# A nanobody interface on a HicB-like antitoxin

The target was a bacterial HicB-like antitoxin domain-containing protein: MAKQRKLHVLEYELAVKVNKDPSGGFVAKSLVWKDCYAQGDTIDEVTNEIASVAASLIELYKEEGLTIPLKEKKTSKAIFRIPVYTS

The starting binder was a nanobody (VHH): QLQLVETGGGLVKPGGSLRLSCVVSGFSIILYPFAWVRQAPGKELEWVSSIQGVTGRTYYEDSVKGRFTISTDNAKNTLYLQMSSLKPEDTAVYYCARALGPRTTEGLVHWGQGTQVTVSS

This is the structural model for those sequences.
Amino acid sequence: MAKQRKLHVLEYELAVKVNKDPSGGFVAKSLVWKDCYAQGDTIDEVTNEIASVAASLIELYKEEGLTIPLKEKKTSKAIFRIPVYTS
Amino acid sequence: QLQLVETGGGLVKPGGSLRLSCVVSGFSIILYPFAWVRQAPGKELEWVSSIQGVTGRTYYEDSVKGRFTISTDNAKNTLYLQMSSLKPEDTAVYYCARALGPRTTEGLVHWGQGTQVTVSS
């Protein structure tokens, strides 16, 4: 079943859609950043993968001076969230 | 200007191997995902394989997994498709393209001219 999720990647929000692939497994796509997508065997795996792709793209785009097509996340004081890190 | 040039196609017997190359100019292949797609005579384009340039993550259509390998040489700004264990159903014109999604031929924004691969006894 297709599901939309909002992820926090560095200082940005990443809205993603996760679909089951007809050949098995799952595909995650950013709703707005078409270059940002991933595949995985489970929903958790593909969610982690697209967060990793997004983090790498964000850092590369900053280095290249390119515009990142994502909203900056708003601070939440009541809920602790751990951003996905790049190594 | 972005330009993609495919080479390496040819005639090969079943079970054989070929390596396709796609030289990209005007864009760095590390910034964008790229794909190999193919079109057999009388058929629609099909997605074959993709690579996320920034992470090196690769994706394959099920019928080519274990037989085809997509890779890049970033210094030469070149994308490759190593094909082995080729079958007659792999016969097609192969294109490399910048792709805006996995497992899709929609959102291909730039294309090469294609290289013919023919697998025949």
């Amino acid at each position: 079943m297709a599901k939309q999720r909002k992820l926090h990647v560095l200082e940005y929000e990443l809205a993603v859609k996760v679909n089951k692939d007809p050949s098995g497994g799952f595909v995650a796509k950013s709703l707005v950043w078409k270059d940002c997508y991933a595949q995985g065997d489970t929903i958790d795996e593909v969610t982690n993968e697209i967060a990793s792709v997004a983090a790498s793209l964000i850092e590369l785009y900053k280095e290249e001076g390119l515009t990142i097509p994502l909203k900056e996340k708003k601070t939440s004081k009541a809920i602790f969230r751990i951003p996905v890190y790049t190594s | 200007q972005l330009q993609l040039v495919e080479t390496g196609g040819g005639l090969v017997k079943p079970g054989g191997s070929l390596r396709l190359s796609c030289v990209v100019s005007g864009f760095s292949i590390i910034l964008y995902p790229f794909a190999w797609v193919r079109q057999a005579p009388g058929k629609e384009l099909e997605w074959v394989s993709s690579i996320q340039g920034v992470t090196g993550r690769t994706y394959y259509e099920d019928s080519v997994k274990g037989r085809f390998t997509i890779s890049t040489d970033n210094a030469k700004n070149t994308l490759y498709l190593q094909m082995s264990s080729l079958k007659p159903e792999d016969t097609a014109v192969y294109y490399c393209a910048r792709a805006l999604g996995p497992r899709t031929t929609e959102g291909l924004v730039h294309w090469g001219q294609g290289t013919q691969v023919t697998v025949s006894s």

The site combined a helical surface, bearing target E49, V53, L57, L60 and Y61, with strands and loops that presented D21, K29, K34, D35 and Y37. Residues are numbered sequentially along each chain, not by an antibody scheme. The structures and binding effects described here, however plausible, were computed and not measured. Each mutant was made from, and compared with, the best design up to that point, called the working design.

## The three binding loops across the site

The first mutant, V54->L with L100->M, was computed to be strongly unfavorable. Binder V54 in CDR2 had rested against target S56, L57 and L60, and binder L100 in CDR3 against target K34. A longer side chain at 54 may have crowded the helix, but the mutant could not be placed reliably on the target, and neither mutation was tested alone.

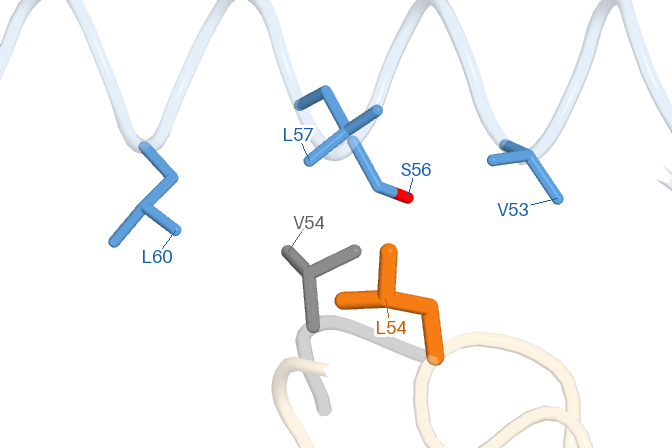
V54->L near target V53, S56, L57 and L60, with the old side chain gray, the new one orange and target residues blue. Throughout, dashed lines are the polar contacts of just the one model drawn; the text counts only contacts that most of the models share.

Pairing P33->A with L100->I was computed to be unfavorable. The CDR1 proline had touched target D35 and Y37, and the leucine target K34. Alanine frees the backbone from proline's ring, while isoleucine brings branching close to it. Either could have altered a loop, though no dependable structure emerged to show this.

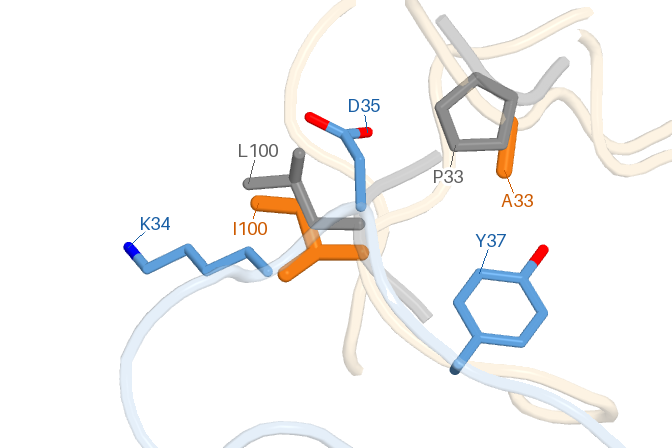
L100->I and P33->A near target K34, D35 and Y37.

Two CDR3 mutations, R98->H and G101->F, were predicted to be unfavorable together. Binder R98 had formed a salt bridge with target D35, and binder G101 had grazed target K34 and Y37. The new arrangement was uncertain, but the shorter, mostly neutral histidine probably could not keep the bridge, and phenylalanine needs far more room than glycine.

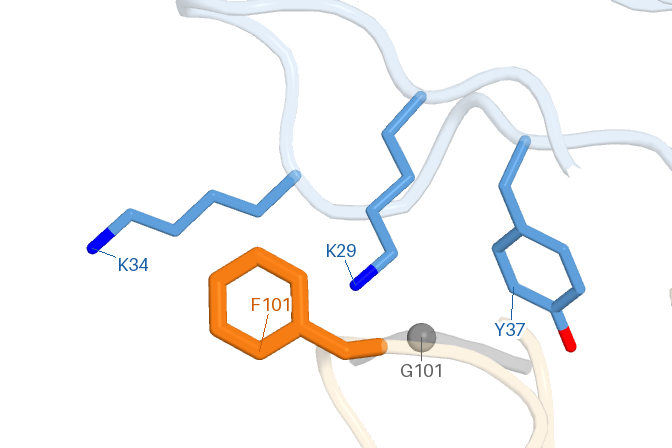
G101->F beside target K29, K34 and Y37.

For Y32->T with P102->L, the computed effect was unfavorable. The CDR1 tyrosine had lain against target D35, and the CDR3 proline against target V27, K29 and Y37. Giving up both a broad aromatic face and a rigid loop residue may have loosened the fit, although the mutant's own contacts could not be established.

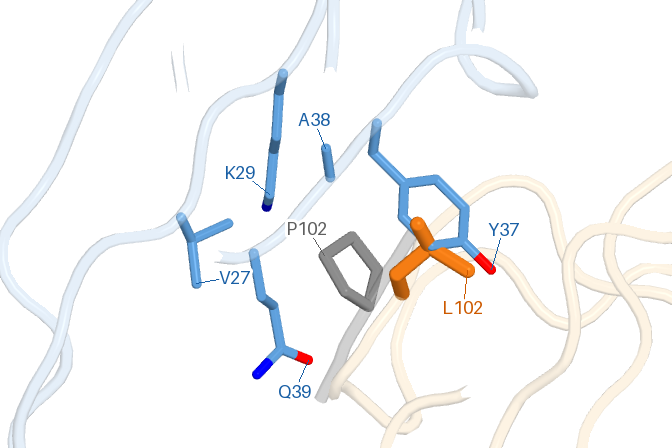
P102->L, laid onto the earlier design's pose, near target V27, K29, Y37, A38 and Q39.

In CDR2, Q52->N with R57->S was computed to be unfavorable. Binder Q52 had hydrogen-bonded to the backbone of target D35 and Y37, while binder R57 had formed a salt bridge with target E49. No clear binding mode emerged. Asparagine keeps the amide but may have lacked the reach, and serine offers no charge to pair with glutamate.

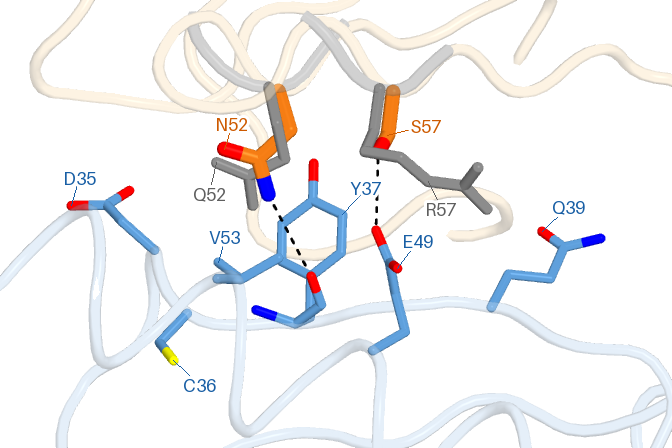
Q52->N and R57->S among target D35, Y37, E49 and V53.

The prediction for R57->Y with R98->N was strongly unfavorable. These mutations removed the positive partners of both target E49 and D35, a plausible cause, though the complex was too uncertain to confirm it. The starting sequence remained the working design.

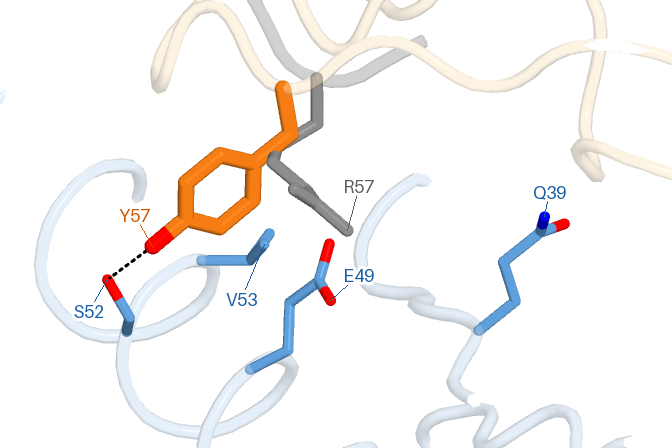
R57->Y near target Q39, E49, S52 and V53.

## CDR1 and the helix around target L60

The CDR1 mutant I30->R with Y32->F was computed to be favorable and became the working design. Binder I30 had only brushed target L60, whereas R30 settled against it, presumably helped by its long, flexible side chain. Binder F32 still met target D35, so that contact did not require the hydroxyl. The gain could not be assigned to either mutation alone.

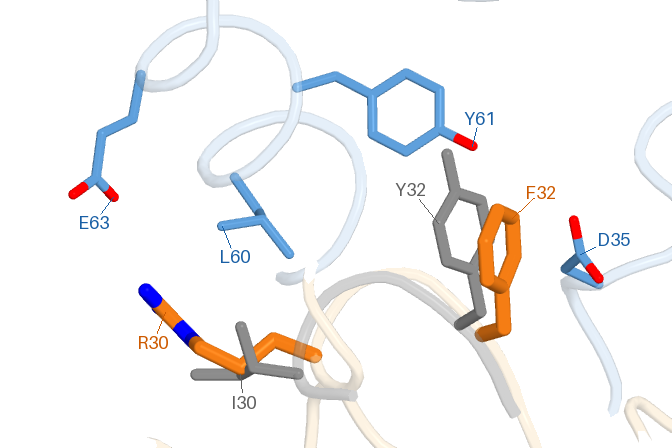
I30->R and Y32->F with target D35, L60, Y61 and E63.

Combining L31->I with L100->P was predicted to be unfavorable. In CDR1, L31 had spanned target L60, Y61 and L66, but its isomer reached only Y61. Proline gave up binder L100's contacts with target K34 and D35 and merely skimmed Y37. A new salt bridge from binder R30 to target E63 apparently did not offset these losses.

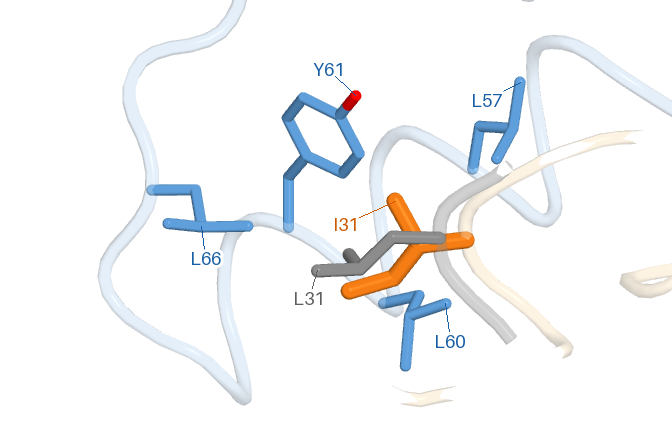
L31->I beside target L57, L60, Y61 and L66.

R30->W with T55->L also gave an unfavorable computed result. Tryptophan touched target L60, as arginine had. In CDR2, leucine extended threonine's contact with target V53 to S52 and S56, but neighboring binder V54 lost target L60. The added bulk may have shifted the loop along the helix without improving its fit.

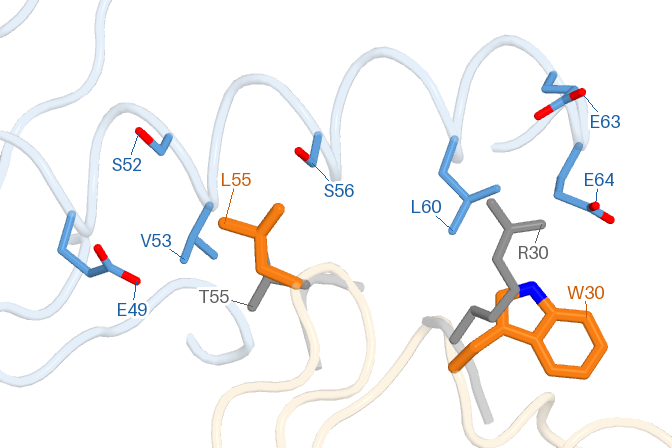
T55->L and R30->W along target S52, V53, S56, L60 and E63.

## The polar contacts around target D35

The mutant carrying Q52->Y and E106->D was computed to be unfavorable. Tyrosine kept the hydrogen bonds to the backbone of target D35 and Y37, stayed against V53 and added packing with Y37. Neither acid at CDR3 position 106 made a steady contact with the target. The contacts did not explain this result.

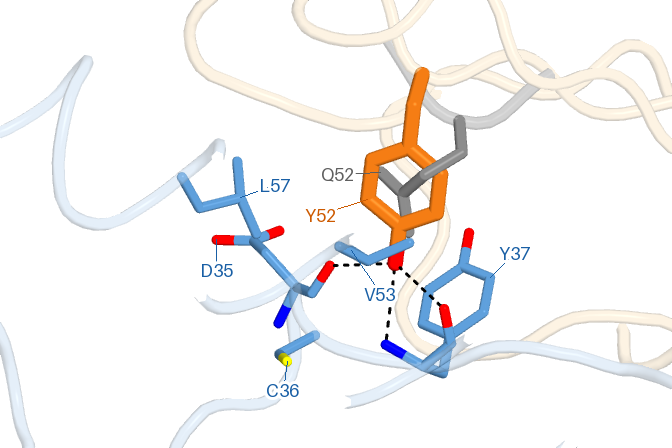
Q52->Y near target D35, C36, Y37, V53 and L57.

With R30->H and R98->Y, the predicted effect was strongly unfavorable. The two arginines had supplied a contact with target L60 and the salt bridge to target D35, respectively. The mutant found no well-defined position, but tyrosine cannot supply a positive charge, so the loss of that bridge was a likely contributor.

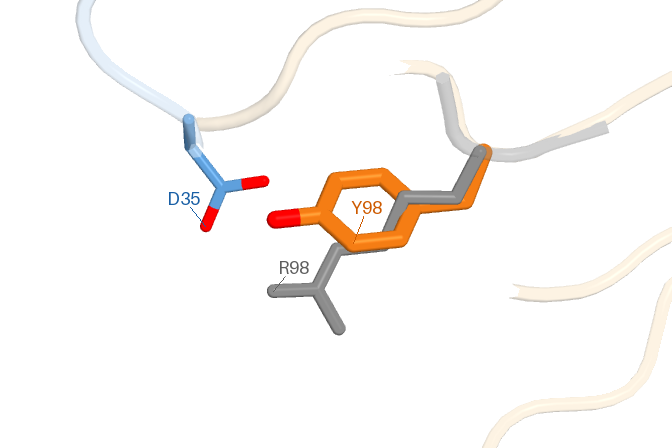
R98->Y, laid onto the earlier design's pose, beside target D35.

Q52->D together with R98->N was computed to be strongly unfavorable. Binder Q52 had bonded to the backbone of target D35 and Y37, and binder R98 had paired with the D35 side chain. The new contacts could not be trusted, but adding an acid while removing a base near a target aspartate plausibly turned attraction into repulsion.

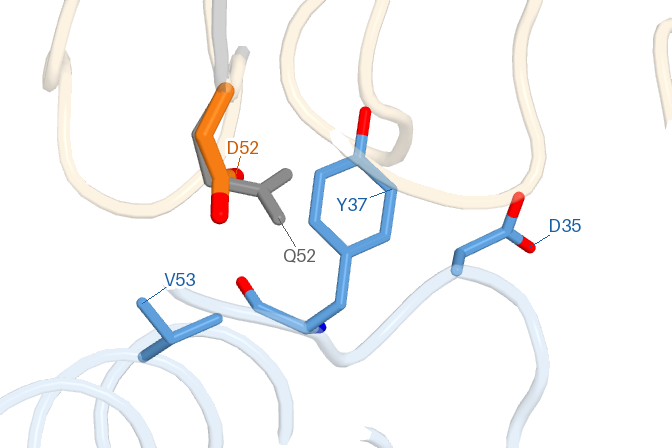
Q52->D, laid onto the earlier design's pose, near target D35, Y37 and V53.

The combination of P33->A and L100->P was computed to be favorable and was carried into the working design. Binder A33 kept the contacts with target D35 and Y37 and added a backbone hydrogen bond to D35, probably through the amide hydrogen that proline lacks. Binder P100 gave up target K34 and D35 for a glancing touch on Y37. Elsewhere, the backbone of binder L31 bonded to target Y61 and binder Y59 gained target Y37 and A38, while binder T55 left target V53. Each mutation had appeared earlier in an unfavorable pair, so either its partner was responsible then or its effect depended on the surrounding sequence.

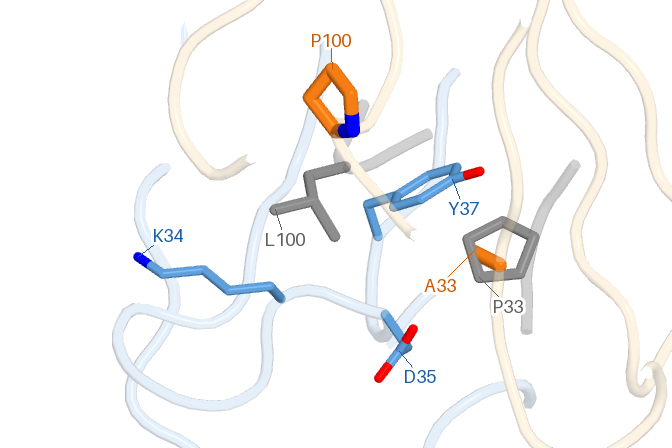
P33->A and L100->P with target K34, D35 and Y37.

## The surface around target K29, K34 and Y37

R30->W with G101->F was predicted to be strongly unfavorable. Tryptophan preserved the contact with target L60, and phenylalanine pressed against target K29 and K34 where glycine had hardly met Y37. However, binder R103 lost its packing with target D21, binder Y59 lost target A38, and binder Q52 shifted from target V53 to Y37. The phenyl ring may have won its contacts by displacing others.

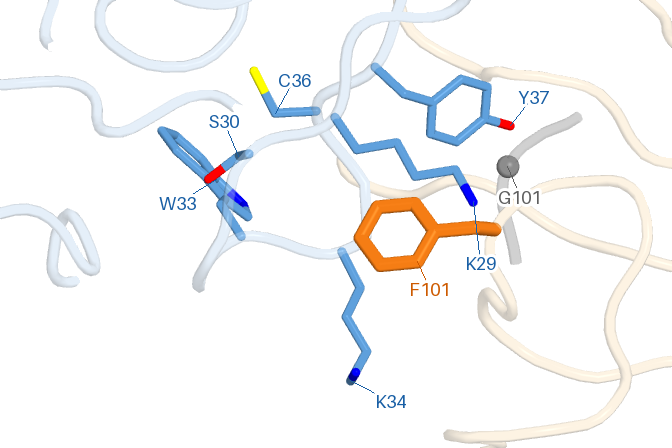
G101->F among target K29, W33, K34 and Y37.

The mutant F32->Y with V109->D was computed to be favorable, and both mutations joined the working design. The restored tyrosine lay against target D35, as phenylalanine had. In CDR3, valine's simple contact with target K34 became a salt bridge from aspartate. Binder R98 and P100 also closed onto that lysine, while binder Q52 traded target V53 for Y37 and binder Y59 lost target A38. The charge pair was a plausible source of the gain, but it was not tested alone.

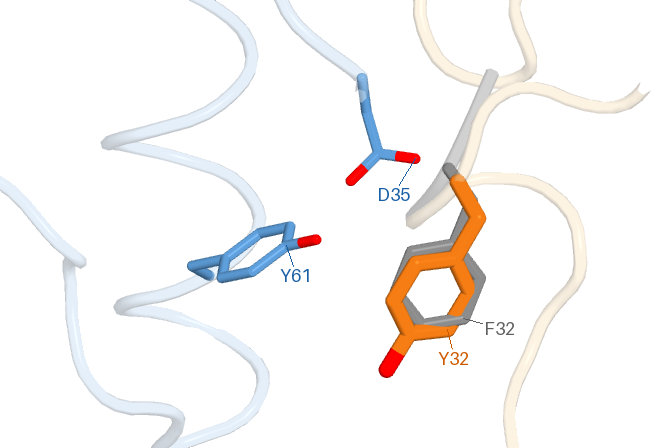
F32->Y beside target D35 and Y61.

For S50->L with R98->Y, the computed result was strongly unfavorable. At CDR2 position 50, leucine stayed as marginal to target Y37 as serine had been. Binder Y98 still touched target K34 but reduced the D35 salt bridge to a hydrogen bond. Despite gains elsewhere, including a backbone bond from binder A99 to target Y37, binder L31 and A33 lost their backbone bonds to the target. This suggested a disturbance reaching into CDR1.

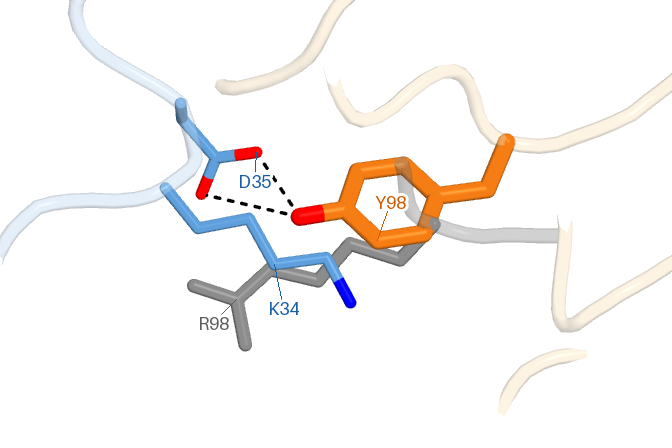
R98->Y next to target K34 and D35.

Introducing L31->R and G101->E was computed to be unfavorable. Arginine formed a salt bridge with target E64, and glutamate formed one with target K29, which glycine had scarcely reached. Yet binder position 31 lost its contact with target L60 and its backbone bond to Y61, and binder G107 lost its backbone bond to target K34. Surface charge pairs must compete with water, and these may have been worth less than the fit they replaced.

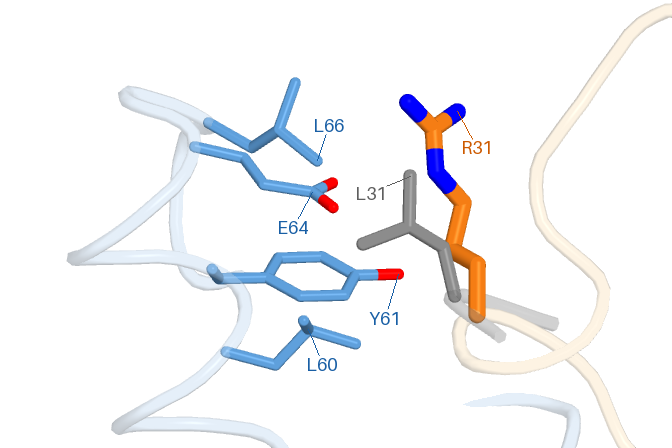
L31->R among target L60, Y61, E64 and L66.

A33->L with Q52->I was predicted to be strongly unfavorable. Leucine kept alanine's contacts, but isoleucine lay against target V53 and could not make glutamine's hydrogen bonds to the backbone of target D35 and Y37. The backbone bonds from binder L31 and G107 also disappeared, although binder Y59 gained a bond to target Q39. Unpaired polar groups probably contributed, as may the extra bulk at 33.

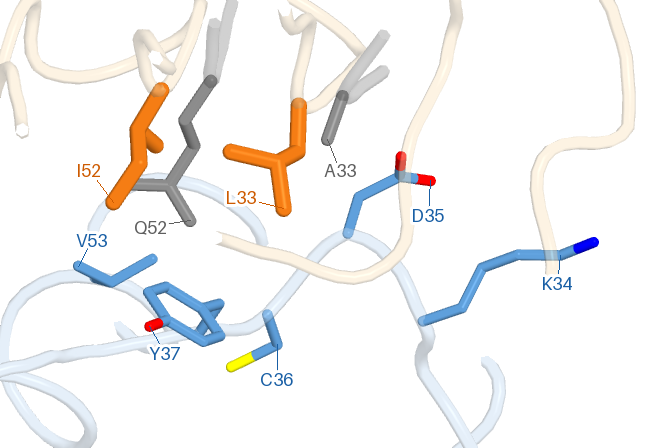
A33->L and Q52->I near target K34, D35, C36, Y37 and V53.

## The interface as a whole

The best design carried I30->R, P33->A, L100->P and V109->D, and was computed to be far more favorable than the start, with a confidently modelled interface: QLQLVETGGGLVKPGGSLRLSCVVSGFSIRLYAFAWVRQAPGKELEWVSSIQGVTGRTYYEDSVKGRFTISTDNAKNTLYLQMSSLKPEDTAVYYCARAPGPRTTEGLDHWGQGTQVTVSS

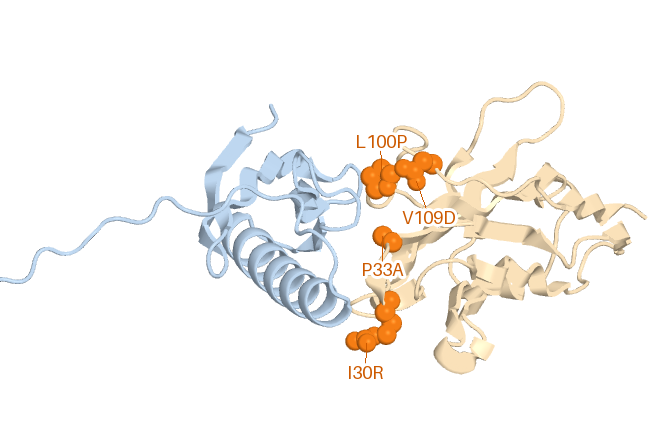
The whole final complex, with the target pale blue, the binder pale orange and the side chains that differ from the start as orange spheres.

The predictions favored a binder that surrounded target K34, D35 and Y37 with polar partners. On the binder, this meant arginine at 98 and aspartate at 109 for salt bridges, glutamine at 52 to bond to the target backbone, and a small residue with a free backbone amide at 33. Aromatic rings at binder positions 32 and 59 and prolines at 100 and 102 provided packing around them, while binder R57 and R103 paired with target E49 and D21.

On the helical side, the favored binder set leucine at 31 against target L60, Y61 and L66, a compact valine at 54 against target S56 and L57, and arginine at 30 along target L60.

The predictions disfavored every mutant that replaced binder R98, Q52, R57 or L31, enlarged G101, or put an aromatic ring at 30. Because the mutations came in pairs, these preferences were inferences about individual positions. Added bulk and even new salt bridges were generally not favored when they came at the cost of existing backbone hydrogen bonds or close packing.